Mutating a nanobody against an FHA domain-containing protein

The target was an FHA domain-containing protein from Acaryochloridaceae.

Target sequence: MSELTLQWSEFGQLHRQVLFDQQQSKHAGTIRLGRDPALCDVVFQERSVSGLHAEIFFQAQTQQFLIRNLRPQNAPLVDGRLLPQGEVPLRLGSRIQLGRIEMQVTHLNITAPVVAQNATPQPLQSPLSTAVYGLQCPQCQHVTSYSSHAIHQDCPMCGHAMADAHTVFKP

Starting nanobody: EVQLVESGGGLVQPGGSLRLSCAASGGTISDGSVGWFRQAPGKEREFVAAINLIEGAIAYADSVKGRFTISADNSKNTAYLQMNSLKPEDTAVYYCAKFSDDSDSDWGQGTLVTVSS

Folding the sequences together gives this model.
């Protein structure tokens, strides 16, 4: 089980929160951060934090925790850089600022999943199955099946290089 | 900017029920969340319940699950807290609060609930 520890101070008190890759949460698959206790799993009292500010999730493909901005304004800073949209990976020692709250990743343990021989949502094929994810061509928006080799091939619809293609969920 | 007025507090015996109301004016509750918090004398304010009116999400503190129910009536711009099976440890000043993404939370002035024999 992969885990990440956040540490921050709020009103002179030290807080710690351990996050897990398969943690039960209010919105399945992500751990939400903000002031709104109806929506968020990690709840702040600091008024400069947005109601629904950001979310942390584990990406199994890359074996990383990522932080994603959920706000058009009041964007988080991650390691001193604004995250105006999208997501970035978190590392041990990463600094996350939500409003005036500065958090640090003080522990990060990535455990490779036990080789799944049963009960996974997507039983493994050899090589890794990509049925859930696709690569979207940046030129024509055609979605191809994800594989480790697909990023080295041209789009089958228009011939555009797929090296910078976005990963998307396939329905 | 949103003004919140709590009502419905009072003295009740253990095992009794009360319904608190949080009436909003100067803005709507339907664009965000409303929560209930309580503060007993000498203690820190603690979360009780919240409802998000956009997504319909509801959260309760463990100490009140199964006994308290949060709801809202958008046509009356009012949130409610139904409190059943009240215990002496539920004695507190109850505050409602409105949460939105881009502003400070708005808080009511509080209503006292006393649970005593």
């Amino acid at each position: 089980m992969s885990e990440l520890t956040l540490q921050w101070s709020e009103f002179g008190q030290l807080h710690r929160q351990v996050l897990f890759d398969q943690q039960q949460s209010k919105h399945a698959g992500t751990i939400r951060l903000g002031r709104d206790p109806a929506l968020c799993d990690v709840v702040f009292q600091e008024r400069s934090v947005s109601g629904l500010h950001a979310e942390i999730f584990f990406q199994a493909q890359t074996q990383q925790f990522l932080i994603r901005n959920l706000r058009p304004q009041n964007a988080p800073l991650v390691d001193g850089r604004l995250l105006p949209q999208g997501e970035v990976p978190l590392r041990l020692g990463s600094r996350i600022q939500l409003g005036r709250i500065e958090m640090q990743v003080t522990h990060l343990n990535i455990t490779a999943p036990v080789v799944a021989q049963n009960a996974t949502p997507q039983p493994l094929q050899s090589p890794l199955s990509t049925a859930v994810y696709g690569l979207q061509c940046p030129q024509c928006q055609h979605v191809t099946s994800y594989s480790s080799h697909a990023i080295h091939q041209d789009c089958p619809m228009c011939g555009h290089a797929m090296a910078d293609a976005h990963t998307v969920f396939k329905p | 900017e949103v003004q919140l007025v709590e009502s419905g507090g009072g003295l009740v015996q253990p095992g009794g029920s009360l319904r608190l109301s949080c009436a909003a004016s100067g803005g709507t509750i339907s664009d965000g969340s409303v929560g209930w918090f309580r503060q007993a004398p000498g203690k820190e304010r603690e979360f009780v319940a919240a409802i998000n009116l956009i997504e319909g999400a509801i959260a309760y503190a463990d100490s009140v699950k199964g006994r308290f129910t949060i709801s809202a009536d958008n046509s009356k711009n009012t949130a409610y807290l139904q409190m059943n099976s009240l215990k002496p440890e539920d004695t507190a000043v109850y505050y409602c609060a409105k949460f939105s993404d881009d502003s400070d939370s708005d808080w009511g002035q509080g209503t006292l609930v006393t649970v005593s024999s």

All structures and binding effects here were computed rather than measured, so experiments might show otherwise.

1. The first candidate combined N52Y in CDR2 with S100Y in CDR3. N52 had rested against target L39, and S100 had made a backbone hydrogen bond to target R35. When the tyrosines were introduced, the predicted complex was weaker. The binder could not be placed reliably; either ring may have been too bulky for its site.

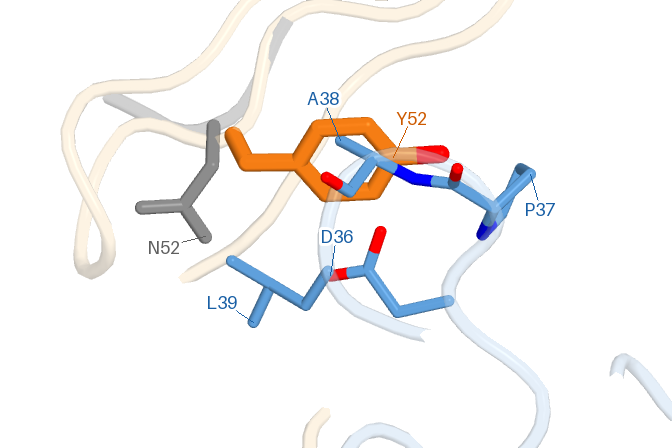
N52Y overlaid on the parent's pose, with the old side chain gray, the new one orange, and target D36, P37, A38 and L39 blue. Each close-up shows one of several predicted models, with close polar atoms joined by dashes; only those that persist from model to model count as bonds in the text.

2. Again from the starting design, S100M and D104N changed two CDR3 residues that had contacted target R35 and R47, respectively. The resulting candidate was predicted to be a looser binder than the parent. Its pose was uncertain, leaving no contacts to explain the loss.

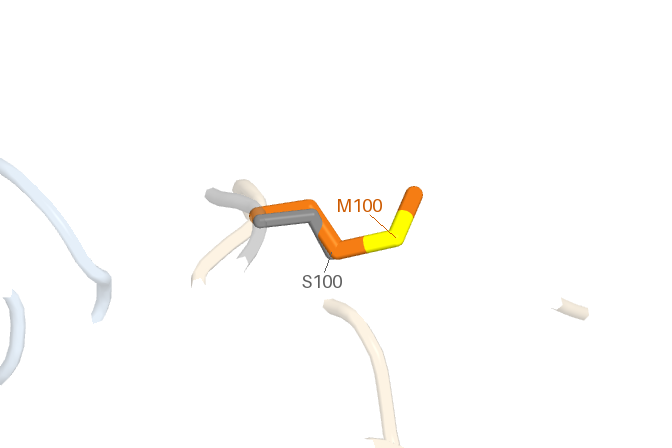
S100M, with no target residue near enough to be drawn.

3. D104F alone replaced the aspartate lying against target R47. After this mutation, the binder was predicted to hold the target more tightly, and it became the parent. The pose shifted, F104 met target P37, and hydrogen bonds from binder S100 and D101 were lost. Contact between the aromatic ring and the proline may have outweighed those losses in this particular pose.

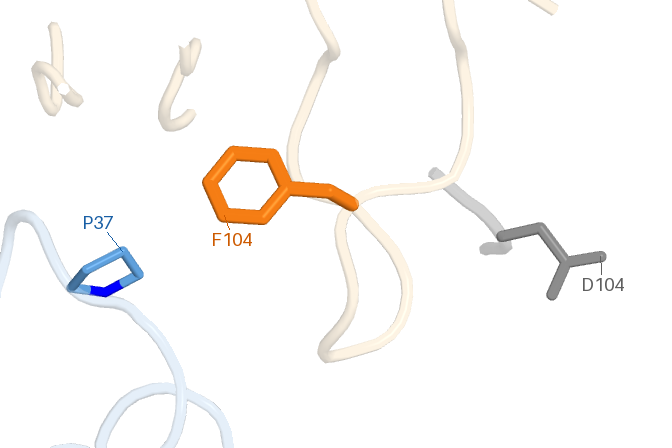
D104F beside target P37, with the parent overlaid on the new pose.

4. I51V and A57Y altered two CDR2 residues that had grazed target A38, while F104V removed the ring from target P37. The model estimated that together they diminished binding. V51 still grazed target A38 and Y57 reached target K26, but V104 only brushed target R35, and binder E55 left target L39. The lost packing plausibly cost more than the tyrosine supplied.

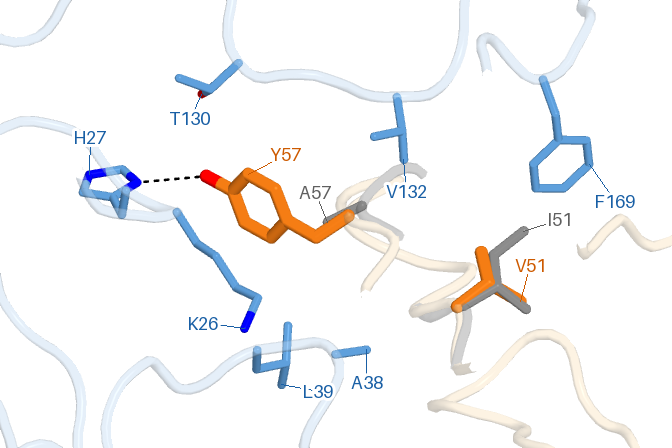
A57Y and I51V near target K26, H27, A38 and L39, with the parent overlaid on the new pose.

5. N52Y came with F99V and D102Y in CDR3. N52 had touched target L39, F99 had lain against target D36 and G51, and D102 had touched target S50 and hydrogen-bonded to target R35 and G51. The effect was a sharp drop in predicted affinity. No dependable pose emerged, and with three contact residues changed, none could be singled out.

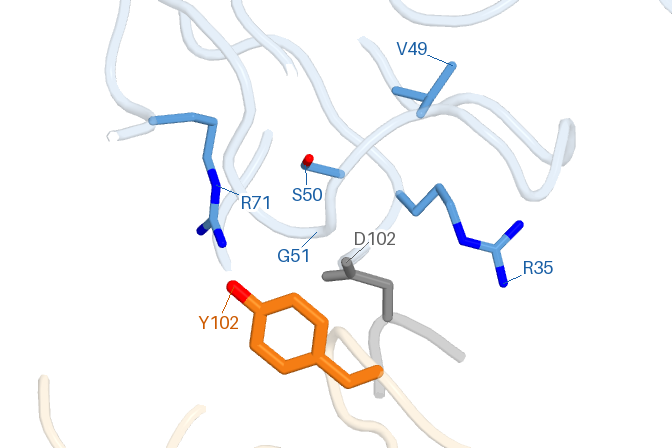
D102Y overlaid on the parent's pose, near target R35, S50, G51 and R71.

6. N52S shortened the asparagine beside target L39. With serine in place, the modelled binder engaged the target far worse than the parent did. It could not be positioned with confidence. Since even a small polar substitute was so costly on its own, the site probably depended on asparagine's particular reach and amide group.

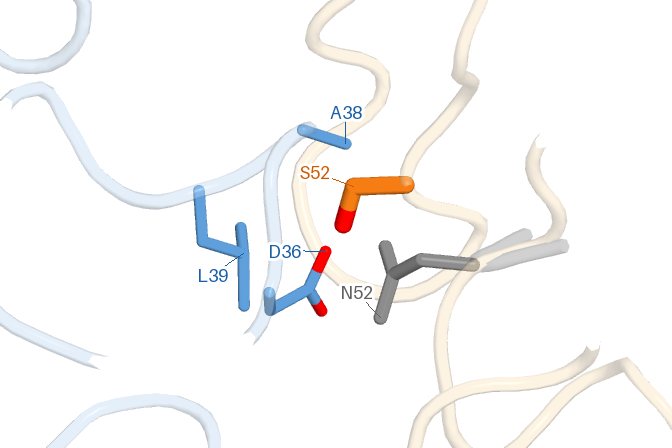
N52S with target D36, A38 and L39.

7. S33L in CDR1 was combined with N52D and E55S in CDR2. S33 had hydrogen-bonded to target D36, N52 and E55 had both touched target L39, and E55 had formed a salt bridge with target R32. When all three were introduced, the computed complex was much weaker. Its geometry was unresolved, but losing the hydroxyl, removing the salt bridge and placing an acid near target D36 could each have hurt.

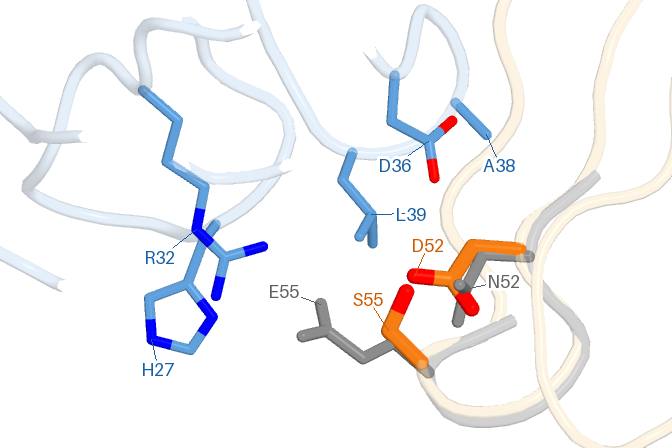
E55S and N52D overlaid on the parent's pose, near target R32, D36 and L39.

8. This candidate carried A57I, S100N and S105D. In the parent, A57 had only skimmed target A38, and neither serine had kept a steady contact. The result was predicted to be a tighter binder and was carried forward. I57 leaned on target K26, while target R35 gained a hydrogen bond to the N100 backbone and a salt bridge with D105. Binder D101 also recovered its bond to the target L52 backbone. Added packing and charge pairing probably helped, though their shares could not be separated.

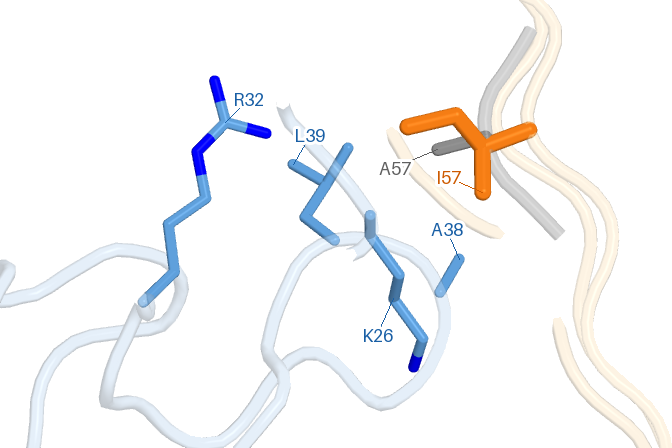
A57I with target K26, R32, A38 and L39.

9. F99S and D101S put two serines into CDR3. F99 had covered target D36 and P37, while D101 had hydrogen-bonded to target S50, G51 and L52 and formed a salt bridge with target R71. After these mutations, the binder was expected to hold on far more loosely. No reliable pose was found; presumably serine could not stand in for the ring, the carboxylate or both.

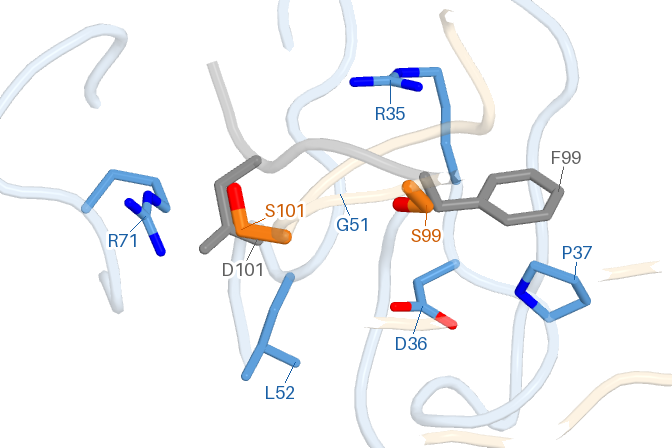
D101S and F99S overlaid on the parent's pose, near target D36, P37, G51, L52 and R71.

10. I51V trimmed a residue in marginal contact with target A38, and D101N neutralized the partner of target R71. The model estimated that binding was about unchanged, and the parent was kept. V51 remained marginal. N101 lost the salt bridge but still touched target R71 and hydrogen-bonded to target S50 and L52, while binder D102 and S103 lost hydrogen bonds. This suggested that shape mattered more than charge at position 101.

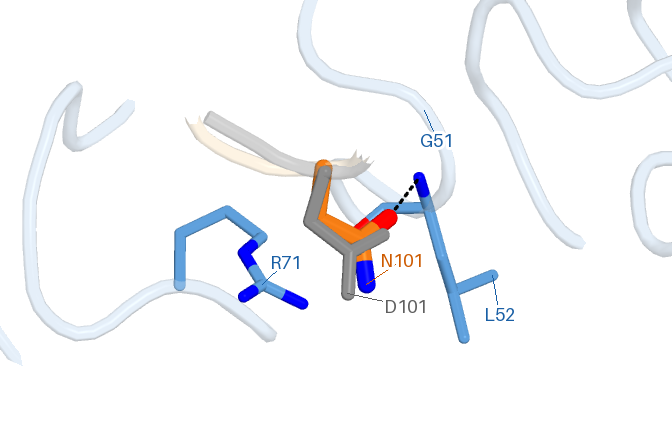
D101N near target G51, L52 and R71, with the parent overlaid on the new pose.

11. I54R changed a CDR2 residue with no lasting target contact, and F104D restored aspartate where the ring now lay against target R47. With both in place, the target was predicted to be engaged better, and this candidate became the parent. The pose shifted, but R54 found no steady partner and D104 only brushed target R47, so the contacts did not explain the gain. F104 had already left target P37, which may have made it dispensable.

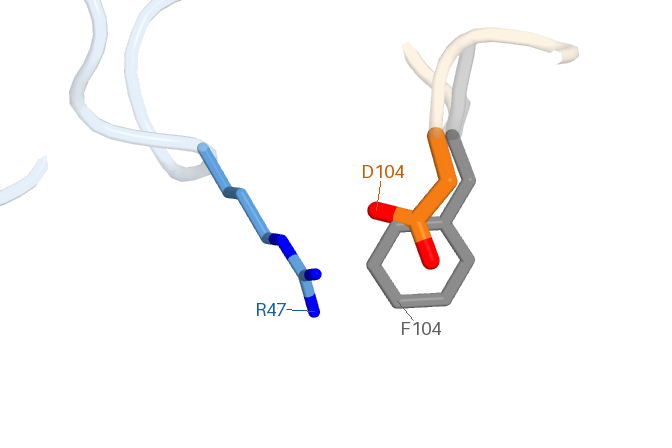
F104D beside target R47, with the parent overlaid on the new pose.

12. I57F exchanged the branched side chain against target K26 for an aromatic one. This lowered the predicted affinity. F57 still contacted target K26, but the pose moved, suggesting that isoleucine fitted there more comfortably than a ring. The earlier candidate containing Y57 was consistent with that reading.

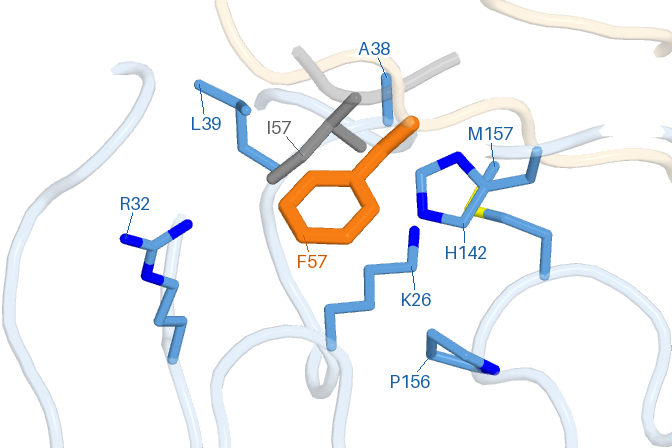
I57F with target K26, R32, A38 and L39.

13. N52S, G56D and D105K were made together. N52 had touched target L39, G56 in CDR2 had lacked a stable contact, and D105 had paired with target R35. When these were introduced, the predicted complex was far weaker. There was no trustworthy pose. N52S had already been damaging alone, and a lysine facing target R35 probably added repulsion.

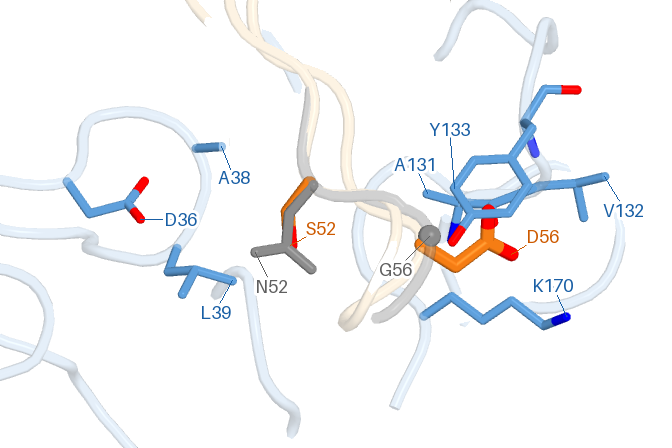
N52S and G56D overlaid on the parent's pose, near target D36, A38, L39 and Y133.

14. F99Y added a hydroxyl to the ring over target D36 and P37, and D101E lengthened the acid contacting target S50, G51, L52 and R71. The resulting candidate was modelled as a much looser binder. Most of those contacts survived, but the pose shifted, E101 lacked the backbone bond to target S50, and binder A50 came away from target P37. The site seemed to leave little room for enlargement at one or both positions.

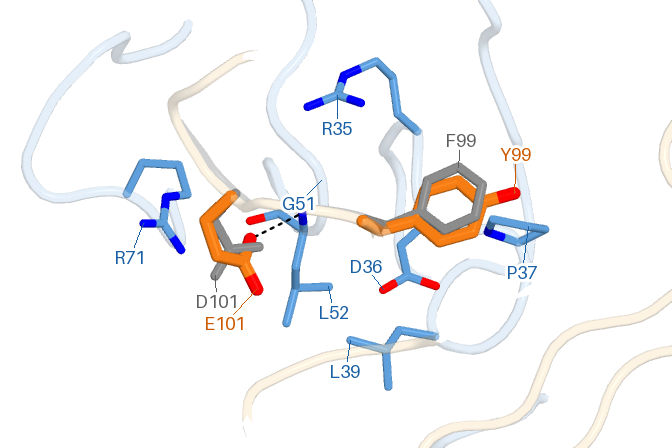
D101E and F99Y with target D36, P37, G51, L52 and R71.

15. E55L replaced the glutamate that had paired with target R32 and touched target L39, while G56T replaced a glycine without a steady partner. After these mutations, the binder's predicted hold was far looser. In a shifted pose, L55 just grazed target L39, T56 made no lasting contact, and binder I57 left target K26. Losing the salt bridge was a likely cause, although threonine may also have strained the loop.

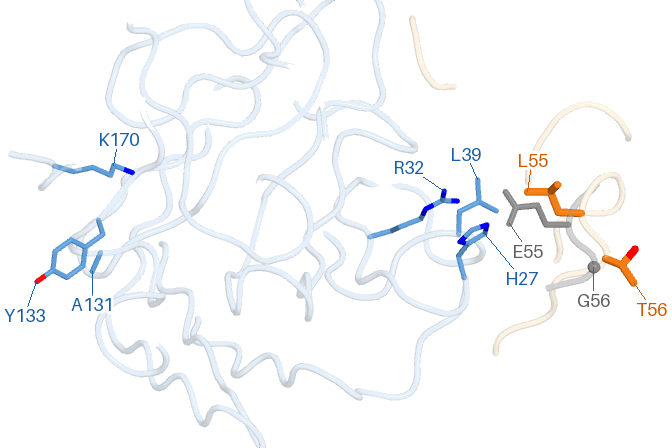
E55L and G56T with target H27, R32 and L39.

The best design was candidate 11, which differed from the start by I54R, A57I, S100N and S105D. It was predicted to bind far better than the starting nanobody, with a confidently modelled interface.

Final sequence: EVQLVESGGGLVQPGGSLRLSCAASGGTISDGSVGWFRQAPGKEREFVAAINLREGIIAYADSVKGRFTISADNSKNTAYLQMNSLKPEDTAVYYCAKFNDDSDDDWGQGTLVTVSS

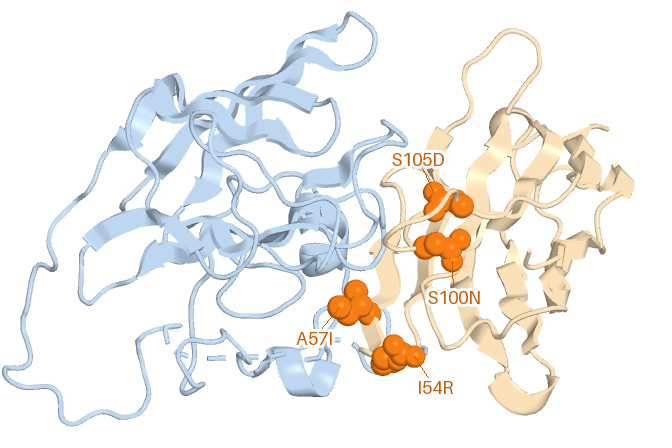
The final complex, with the target pale blue, the binder pale orange and the side chains that differ from the start as orange spheres.

Overall, the predictions favored a binder that fitted closely around the target loop from R35 to L39 and offered acids to the nearby arginines. Binder F47 in the framework, A50 and F99 gave target P37 a nonpolar surround, the S33 hydroxyl bonded to target D36, and N52 sat against target L39. Binder E55 paired with target R32, D101 and D102 with target R71, and D105 with target R35, which also bonded to the backbone of binder N100 and S103.

On the binder, the predictions favored asparagine at 52, a branched aliphatic residue at 57, phenylalanine at 99 and an aspartate-sized side chain at 101, whereas the preference at 104 appeared to depend on context. They argued against replacing N52 or putting a ring at 57 and, on the less direct evidence of combined mutations, against resizing 99 and 101 or giving up the acids at 55 and 105.